# Side-chain replacements in a nanobody against a bacterial anti-sigma factor antagonist

The target was a bacterial anti-sigma factor antagonist.

Target sequence: MRNSLKGVRMEVIEKKQDGICILTLSGRLDANSSEEFREKILQIIEDGAKKVILDCENLNYISSAGLRVVLEATKEIKRHEGKIMLCALQDYIKEVFEVAKFDAFLPIGGSVEGALKEF

Starting nanobody, numbered sequentially rather than by an antibody scheme: ELQLVESGGGLVQAGGSLTVSCAASGFTISGFMMHWSRQAPGKERELVATIFDDGLTMYADTVKGRFTISRDNAKNTLYLQMNSLKPEDTAMYYCARLKHDPVIEIYWGQGTQVTVSG

In silico complex, binder last:
């Protein structure tokens, strides 16, 4: 049960509120954590979730591999007429998304509370 | 020396097709996330399409179904095939390399003009 990589592991806590699946991401979304996250989020979409919020308040880092997973999930949920929204990005990660103009692919909000109102 | 050189822009009638190209030198495009963006007169630059190093593609909703991003690794060249063109697609089209590990870097080309009349 104990994971020797606990200090670098990304943790995902799932909640549902008002028909919206809220995933709280903590730690690092990088090459080491991306496949586990990919399996989880794609399974949530396959299970029928159409309204997903990624709460990124405690997400400290995102790599190219992590970004790819987020965008893959965005493409997949759109095929099912659903939506993923990112919110509460820390300043470094927010800068990556703003400079790259990734808001063309997925909505980005300031807070979970604000994002809940956008569904 | 790292360079991105766009070409293939021009004047095309609405409903027509055009392919723009981006020749890269100084790096290998297959190892990076590559983008096409565009900037219309008086507007902010917007992302049009992205291709990832593993071949995943993403498109802005305004071009989805009409535009196709692709690459030819042997020629180190990125492409954007544009079909069913509309006057609203008129813009300067730029290719870009994005690297965000460990620090974000965006390297832009000089752009190629696409003008859609009618």
């Amino acid at each position: 049960m104990r994971n020797s990589l606990k200090g670098v592991r990304m943790e995902v806590i799932e909640k549902k509120q008002d028909g919206i699946c809220i995933l709280t991401l903590s730690g690092r979304l990088d090459a080491n954590s991306s496949e586990e996250f990919r399996e989880k989020i794609l399974q949530i979409i396959e299970d029928g979730a159409k309204k997903v919020i990624l709460d990124c308040e405690n997400l400290n880092y995102i790599s190219s591999a992590g970004l790819r997973v987020v965008l893959e999930a965005t493409k997949e949920i759109k095929r099912h007429e659903g939506k993923i929204m990112l919110c509460a990005l820390q300043d470094y990660i927010k800068e990556v998304f703003e400079v790259a103009k990734f808001d063309a692919f997925l909505p980005i909000g300031g807070s979970v509370e604000g994002a809940l109102k956008e569904f | 020396e790292l360079q991105l050189v766009e070409s293939g822009g021009g004047l095309v009638q609405a409903g027509g097709s055009l392919t723009v190209s981006c020749a890269a030198s100084g790096f290998t495009i297959s190892g990076f996330m590559m983008h096409w963006s565009r900037q219309a007169p008086g507007k902010e630059r917007e992302l049009v399409a992205t291709i990832f190093d593993d071949g995943l593609t993403m498109y802005a909703d305004t071009v989805k179904g009409r535009f196709t991003i692709s690459r030819d690794n042997a020629k180190n060249t990125l492409y954007l095939q544009m079909n069913s063109l509309k006057p609203e697609d008129t813009a300067m089209y730029y290719c870009a390399r994005l690297k965000h590990d460990p620090v974000i870097e965006i390297y832009w080309g000089q752009g190629t003009q696409v003008t859609v009349s009618g």

Every structure and every effect on binding described here was predicted by computation, and none was measured.

## F52E

The first mutant, F52E in CDR2, was computed to be strongly unfavorable relative to the starting design, which remained the current lead. The phenylalanine had rested against R68 and L71 on a target helix, whereas the mutant could not be placed reliably on the target. Glutamate might in principle have paired with the arginine, but it was probably a poor substitute for a ring covering nonpolar surface.

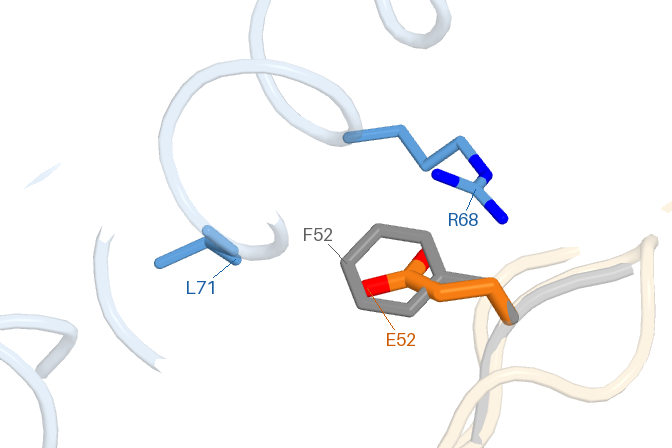
F52E overlaid on the earlier design's pose, with the old side chain in gray, the new one in orange and target R68 and L71 in blue. In every panel, a dashed line is a polar contact in that particular model; the text goes by what most predictions agree on, which may be fewer bonds.

## I104H

Replacement I104H in CDR3 was expected to reduce affinity and was dropped. Isoleucine had lain against target V96 and V99; histidine met target Y92 instead, and binder H100 lost contact with target S63 and V96. The two valines apparently suited an aliphatic partner better than a polar ring.

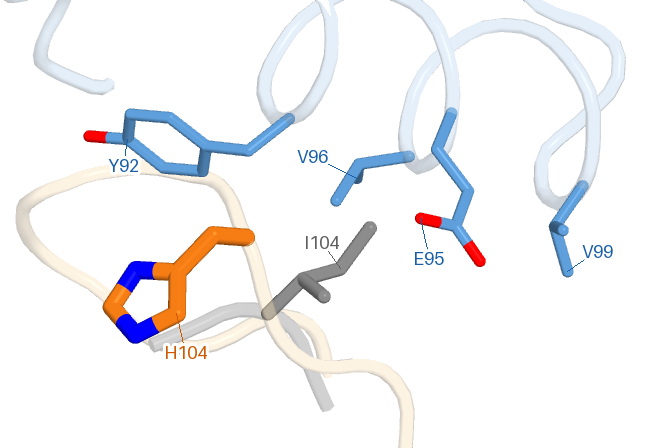
I104H beside target Y92, E95, V96 and V99.

## T50Q

T50Q, in CDR2, was expected to hurt binding severely. The threonine had contacted target F105, and with glutamine no dependable binding arrangement emerged. The longer polar side chain may not have fitted beside that aromatic ring.

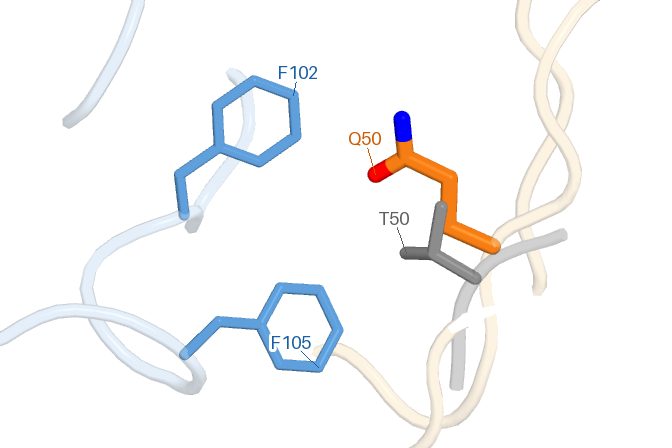
T50Q with target F102 and F105.

## L56V

A large loss of affinity was predicted for L56V, also in CDR2. Leucine had spanned target R68 and E72, but the shorter valine reached only R68. The nanobody also shifted, separating its H35, L47 and T50 from target F102, K101 and F105, respectively. Reach at this position therefore seemed to help seat the wider interface.

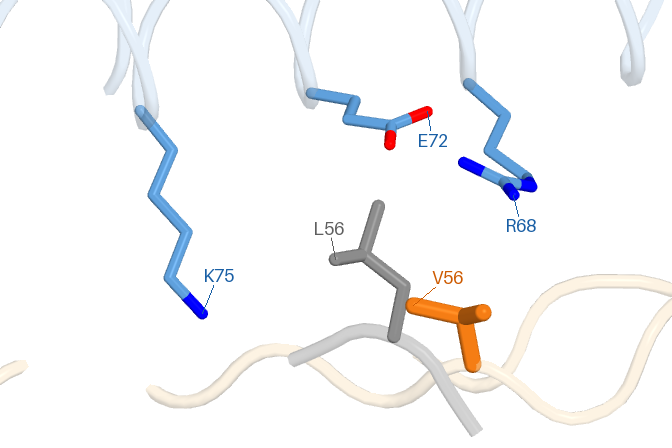
L56V near target R68, E72 and K75.

## D101E

The CDR3 replacement D101E was expected to enhance affinity, and this mutant became the current lead. Glutamate preserved the hydrogen bond to target Y61 and the contact with target S63, and added a hydrogen bond to the backbone of target S64. Its extra methylene plausibly brought the same charge within reach of that backbone. Elsewhere, binder L47 gained contact with target A104, and binder I104 with target Y92 and E95.

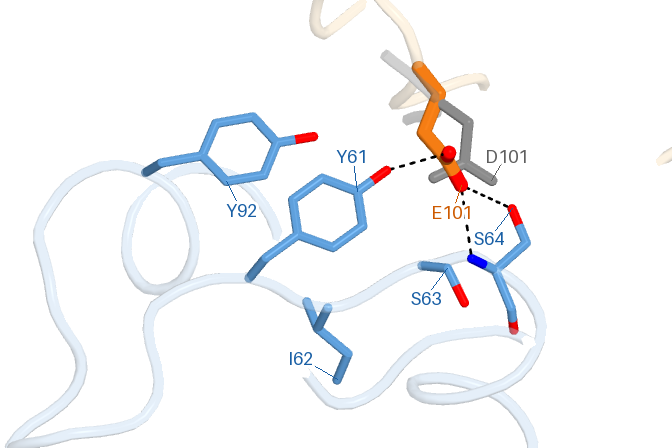
D101E among target Y61, I62, S63, S64 and Y92.

## T57Y and I104K

Together, T57Y and I104K were computed to be unfavorable against the new lead. Binder position 57 kept its hydrogen bond to target K75, which was made through the binder's main chain. Lysine at 104 retained target E95 but gave up Y92, V96 and V99. That loss of nonpolar contact was a plausible cause, although the two replacements were not tested separately.

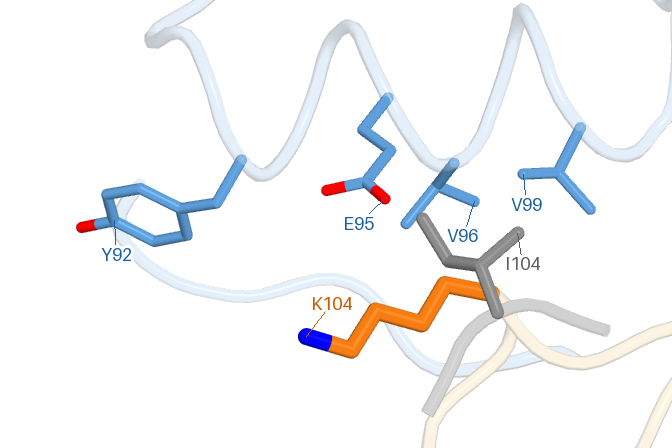
I104K with target Y92, E95, V96 and V99.

## M58D and E101R

The double mutant M58D and E101R was expected to reduce affinity sharply, and its position on the target was uncertain. In the lead, M58 had nestled among target L71, K75 and F105, while E101 had hydrogen-bonded to target Y61 and S64. Either a carboxylate in a largely nonpolar site or the charge reversal at 101 could have been responsible.

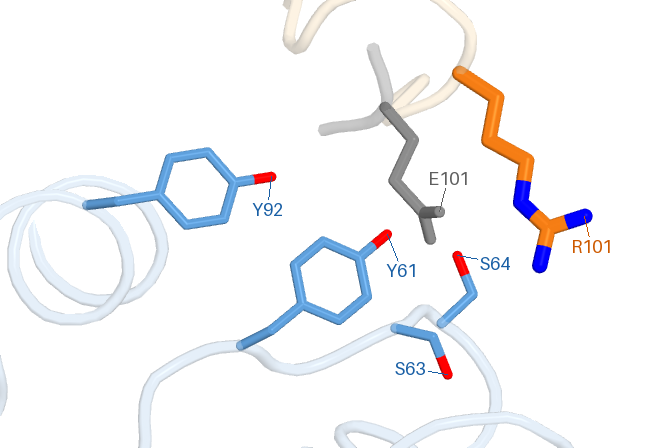
E101R superimposed on the earlier design's pose, with target Y61, S63, S64 and Y92.

## L56Q

L56Q was computed to be highly unfavorable. Glutamine stayed against target R68 but lost E72, and binder M33 and L47 parted from target F102 and A104, respectively. A new salt bridge between binder D53 and target R68 evidently did not compensate, suggesting that length at 56 was of little use without hydrophobic character.

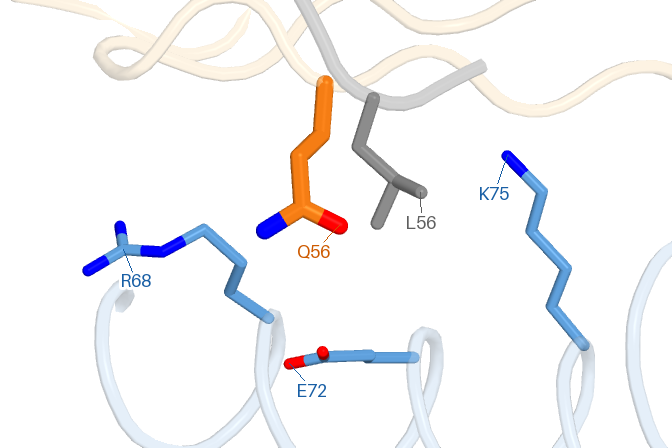
L56Q alongside target R68, E72 and K75.

## E101T

The replacement E101T was expected to hurt binding. Threonine made no lasting contact with the target, where glutamate had engaged Y61, S63 and S64, and binder H100 and I104 both lost their interactions with target Y92. The small neutral side chain was probably too short to reach the polar groups that glutamate had used.

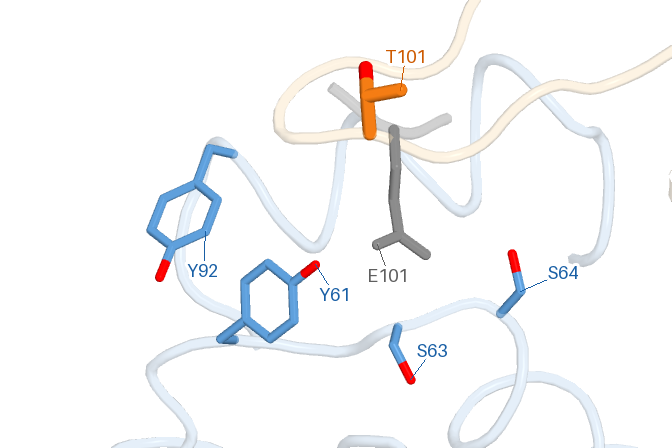
E101T with target Y61, S63, S64 and Y92.

## I106R

Reduced affinity was predicted for I106R in CDR3. Arginine kept the contact with target V99 and added a hydrogen bond to its backbone, so the local contacts did not explain the result. The cost may have arisen elsewhere: binder H35 left target F102, and binder H100 exchanged hydrogen bonds with target I62 and Y92 for one with S64.

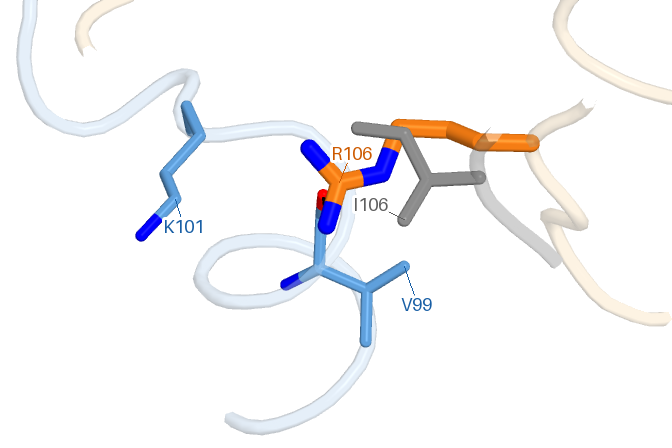
I106R next to target V99 and K101.

## H100S and E101S

Combining H100S with E101S was computed to be very unfavorable. In the lead, H100 had hydrogen-bonded to target I62 and Y92 and lain against S64 and V96; serine offered only a hydrogen bond to the S64 backbone. Serine at 101 merely grazed target Y61. Shortening both neighbors presumably left this part of the site underfilled, though their separate contributions were unresolved.

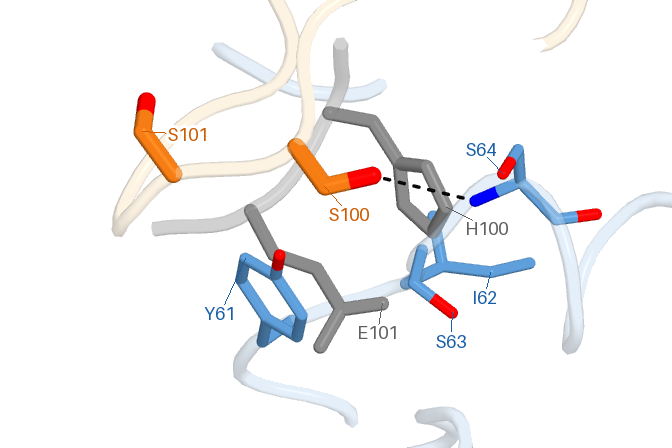
H100S and E101S with target Y61, I62, S63 and S64, the old binder overlaid on the new pose.

## I104P

I104P was expected to reduce affinity greatly. Proline held on to target Y92 and V96 but not E95 or V99, and binder E101 lost its interactions with target S63 and S64. Because proline restricts the backbone, it may have distorted CDR3 as well as covering less of the target helix.

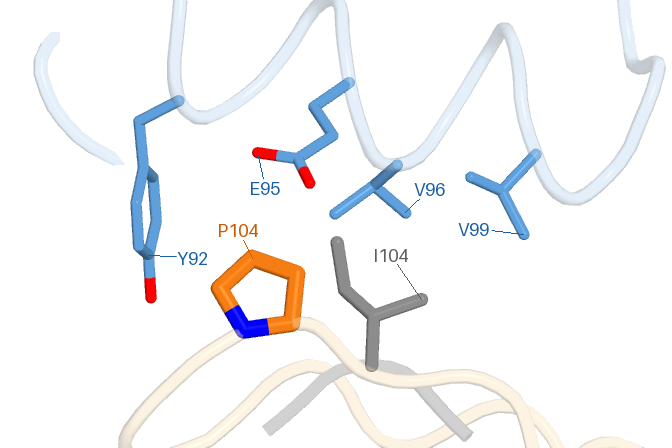
I104P beside target Y92, E95, V96 and V99.

## L56N and Y59N

The CDR2 pair L56N and Y59N was computed to be unfavorable. Asparagine at 56 lost target E72 and only brushed R68, while position 59 had marginal contact with target F105 both before and after. Binder D53 gained a salt bridge to target R68, but binder E101 lost its bond to the target S64 backbone. The pattern resembled that of L56Q, although an effect of Y59N could not be excluded.

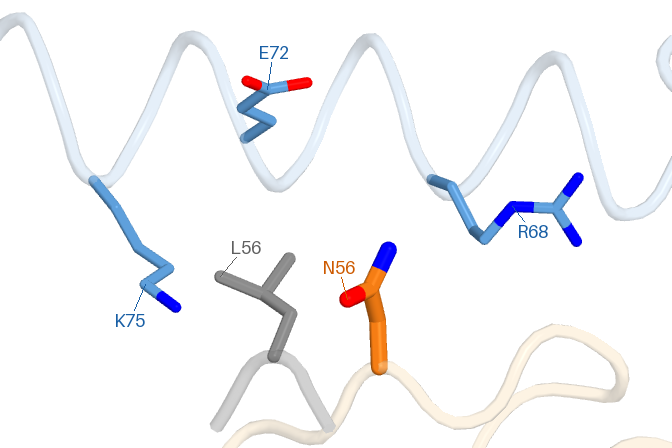
L56N with target R68, E72 and K75.

## M33L and L56I

Introducing M33L in CDR1 along with L56I was expected to hurt binding substantially. Methionine had contacted target L67 and F102, whereas leucine only skimmed S64 and L67. Isoleucine at 56 kept target R68 but lost E72, and the backbone bond from binder T57 to target K75 disappeared. The parallel with valine hinted that branching near the backbone fitted poorly at 56, but either replacement could have contributed.

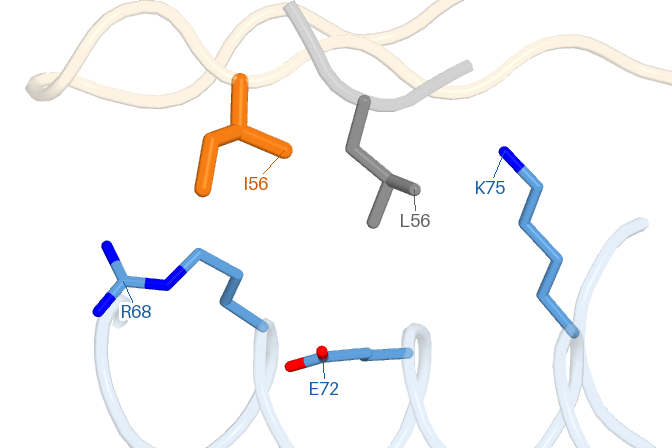
L56I near target R68, E72 and K75.

## H100V

H100V was computed to be favorable and joined D101E in the current lead. Valine gave up the histidine's hydrogen bonds to target I62 and Y92 and its contact with V96, settling against S63, S64 and L67. The backbone of binder I104 now bonded to target Y92, while binder E101 lost its bond to target Y61. A compact nonpolar fit here seemed to outweigh the lost hydrogen bonds.

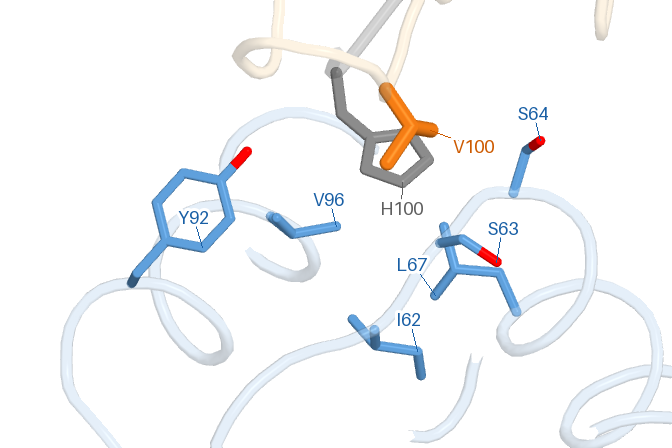
H100V among target I62, S63, S64, L67, Y92 and V96.

## L56E and M58I

A steep drop in affinity from this lead was predicted for L56E with M58I. Glutamate traded the leucine's contacts with target R68 and E72 for a salt bridge to K75, while isoleucine kept the methionine's target partners, L71, K75 and F105. Binder V100 also lost target L67, and binder I104 lost target Y92. The result was consistent with a dislike of polar residues at 56, although M58I might have shared the blame.

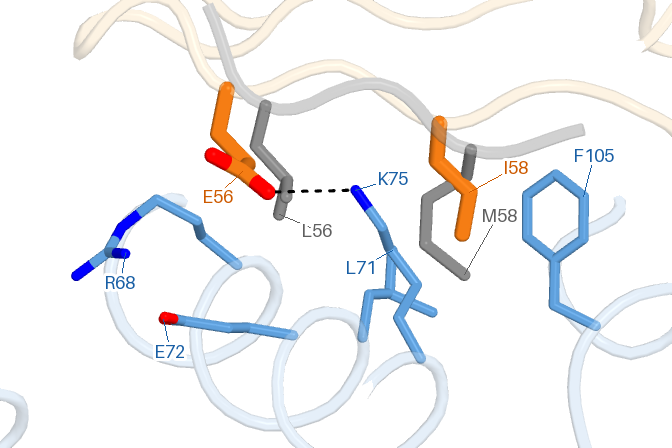
M58I and L56E with target R68, L71, E72, K75 and F105.

## I106K

I106K was computed to be roughly neutral and was not carried forward. Like arginine, lysine maintained the contact with target V99 and added a hydrogen bond to its backbone. Positive charge alone was thus unlikely to explain the arginine result, although the two replacements were made in different leads.

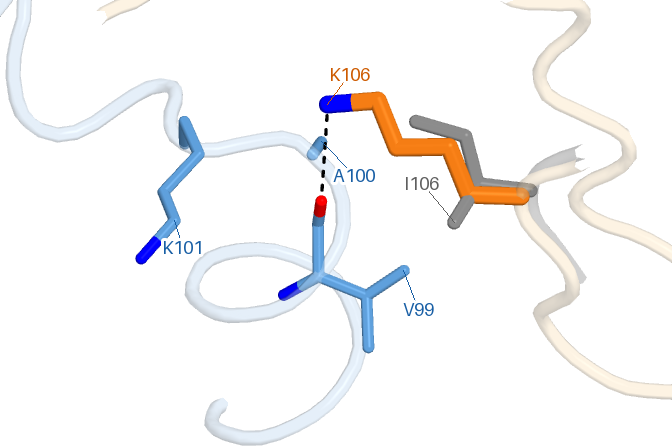
I106K beside target V99, A100 and K101.

## G31S and L56F

The mutant carrying G31S and L56F was expected to enhance affinity and became the current lead. Position 31 in CDR1 had no persistent target contact as either glycine or serine. Phenylalanine at 56 retained target R68 and E72 and extended to L71 and K75, while binder F52 gained target L67. A broad ring lying across the leucine and the aliphatic stems of the charged residues offered a plausible explanation, but L56F was not tested without G31S.

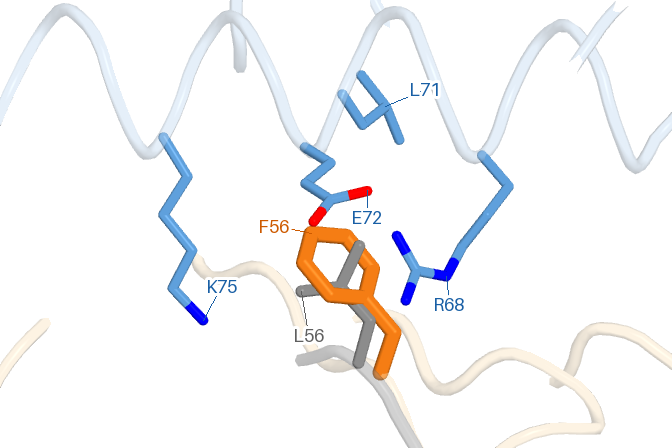
L56F with target R68, L71, E72 and K75.

## The design carrying G31S, L56F, H100V and D101E

The best design overall combined G31S, L56F, H100V and D101E. It was computed to be far more favorable than the starting nanobody, and its interface was predicted with confidence.

Final sequence: ELQLVESGGGLVQAGGSLTVSCAASGFTISSFMMHWSRQAPGKERELVATIFDDGFTMYADTVKGRFTISRDNAKNTLYLQMNSLKPEDTAMYYCARLKVEPVIEIYWGQGTQVTVSG

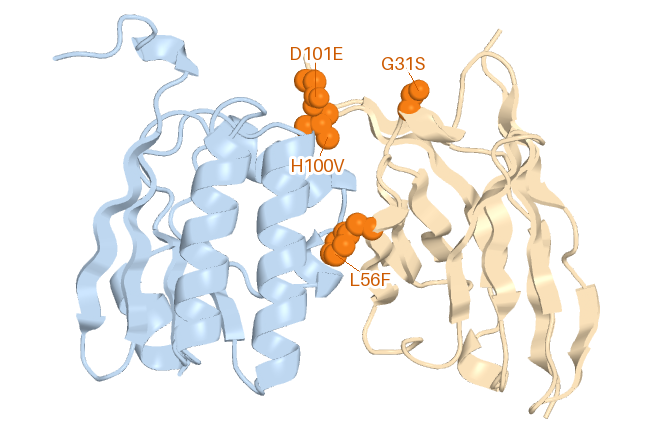
The whole final complex, with the target in pale blue, the binder in pale orange and the side chains that differ from the start as orange spheres.

## What the predictions favored

The predictions favored broad nonpolar coverage of the target helix from L67 to K75, supplied by binder F52, F56 and M58. Position 56 appeared to need both reach and hydrophobicity: leucine and phenylalanine served, whereas every mutant with a polar or beta-branched residue there fared worse. Binder M33, H35, L47 and the small T50 covered the neighboring target F102 and F105. Salt bridges from binder D54 and D61 to target R68 and K78 accompanied this core, but new salt bridges did not rescue mutants that lost nonpolar contact.

In CDR3, the predictions favored a compact valine at 100, a glutamate at 101 long enough to reach the target S64 backbone, and isoleucine at 104 against target V96 and V99. Binder position 106 accepted isoleucine or lysine, although arginine was unfavorable. The changes to avoid were acidic residues in the nonpolar CDR2 patch, glutamine at 50, short neutral side chains at 101, and polar residues or proline at 104.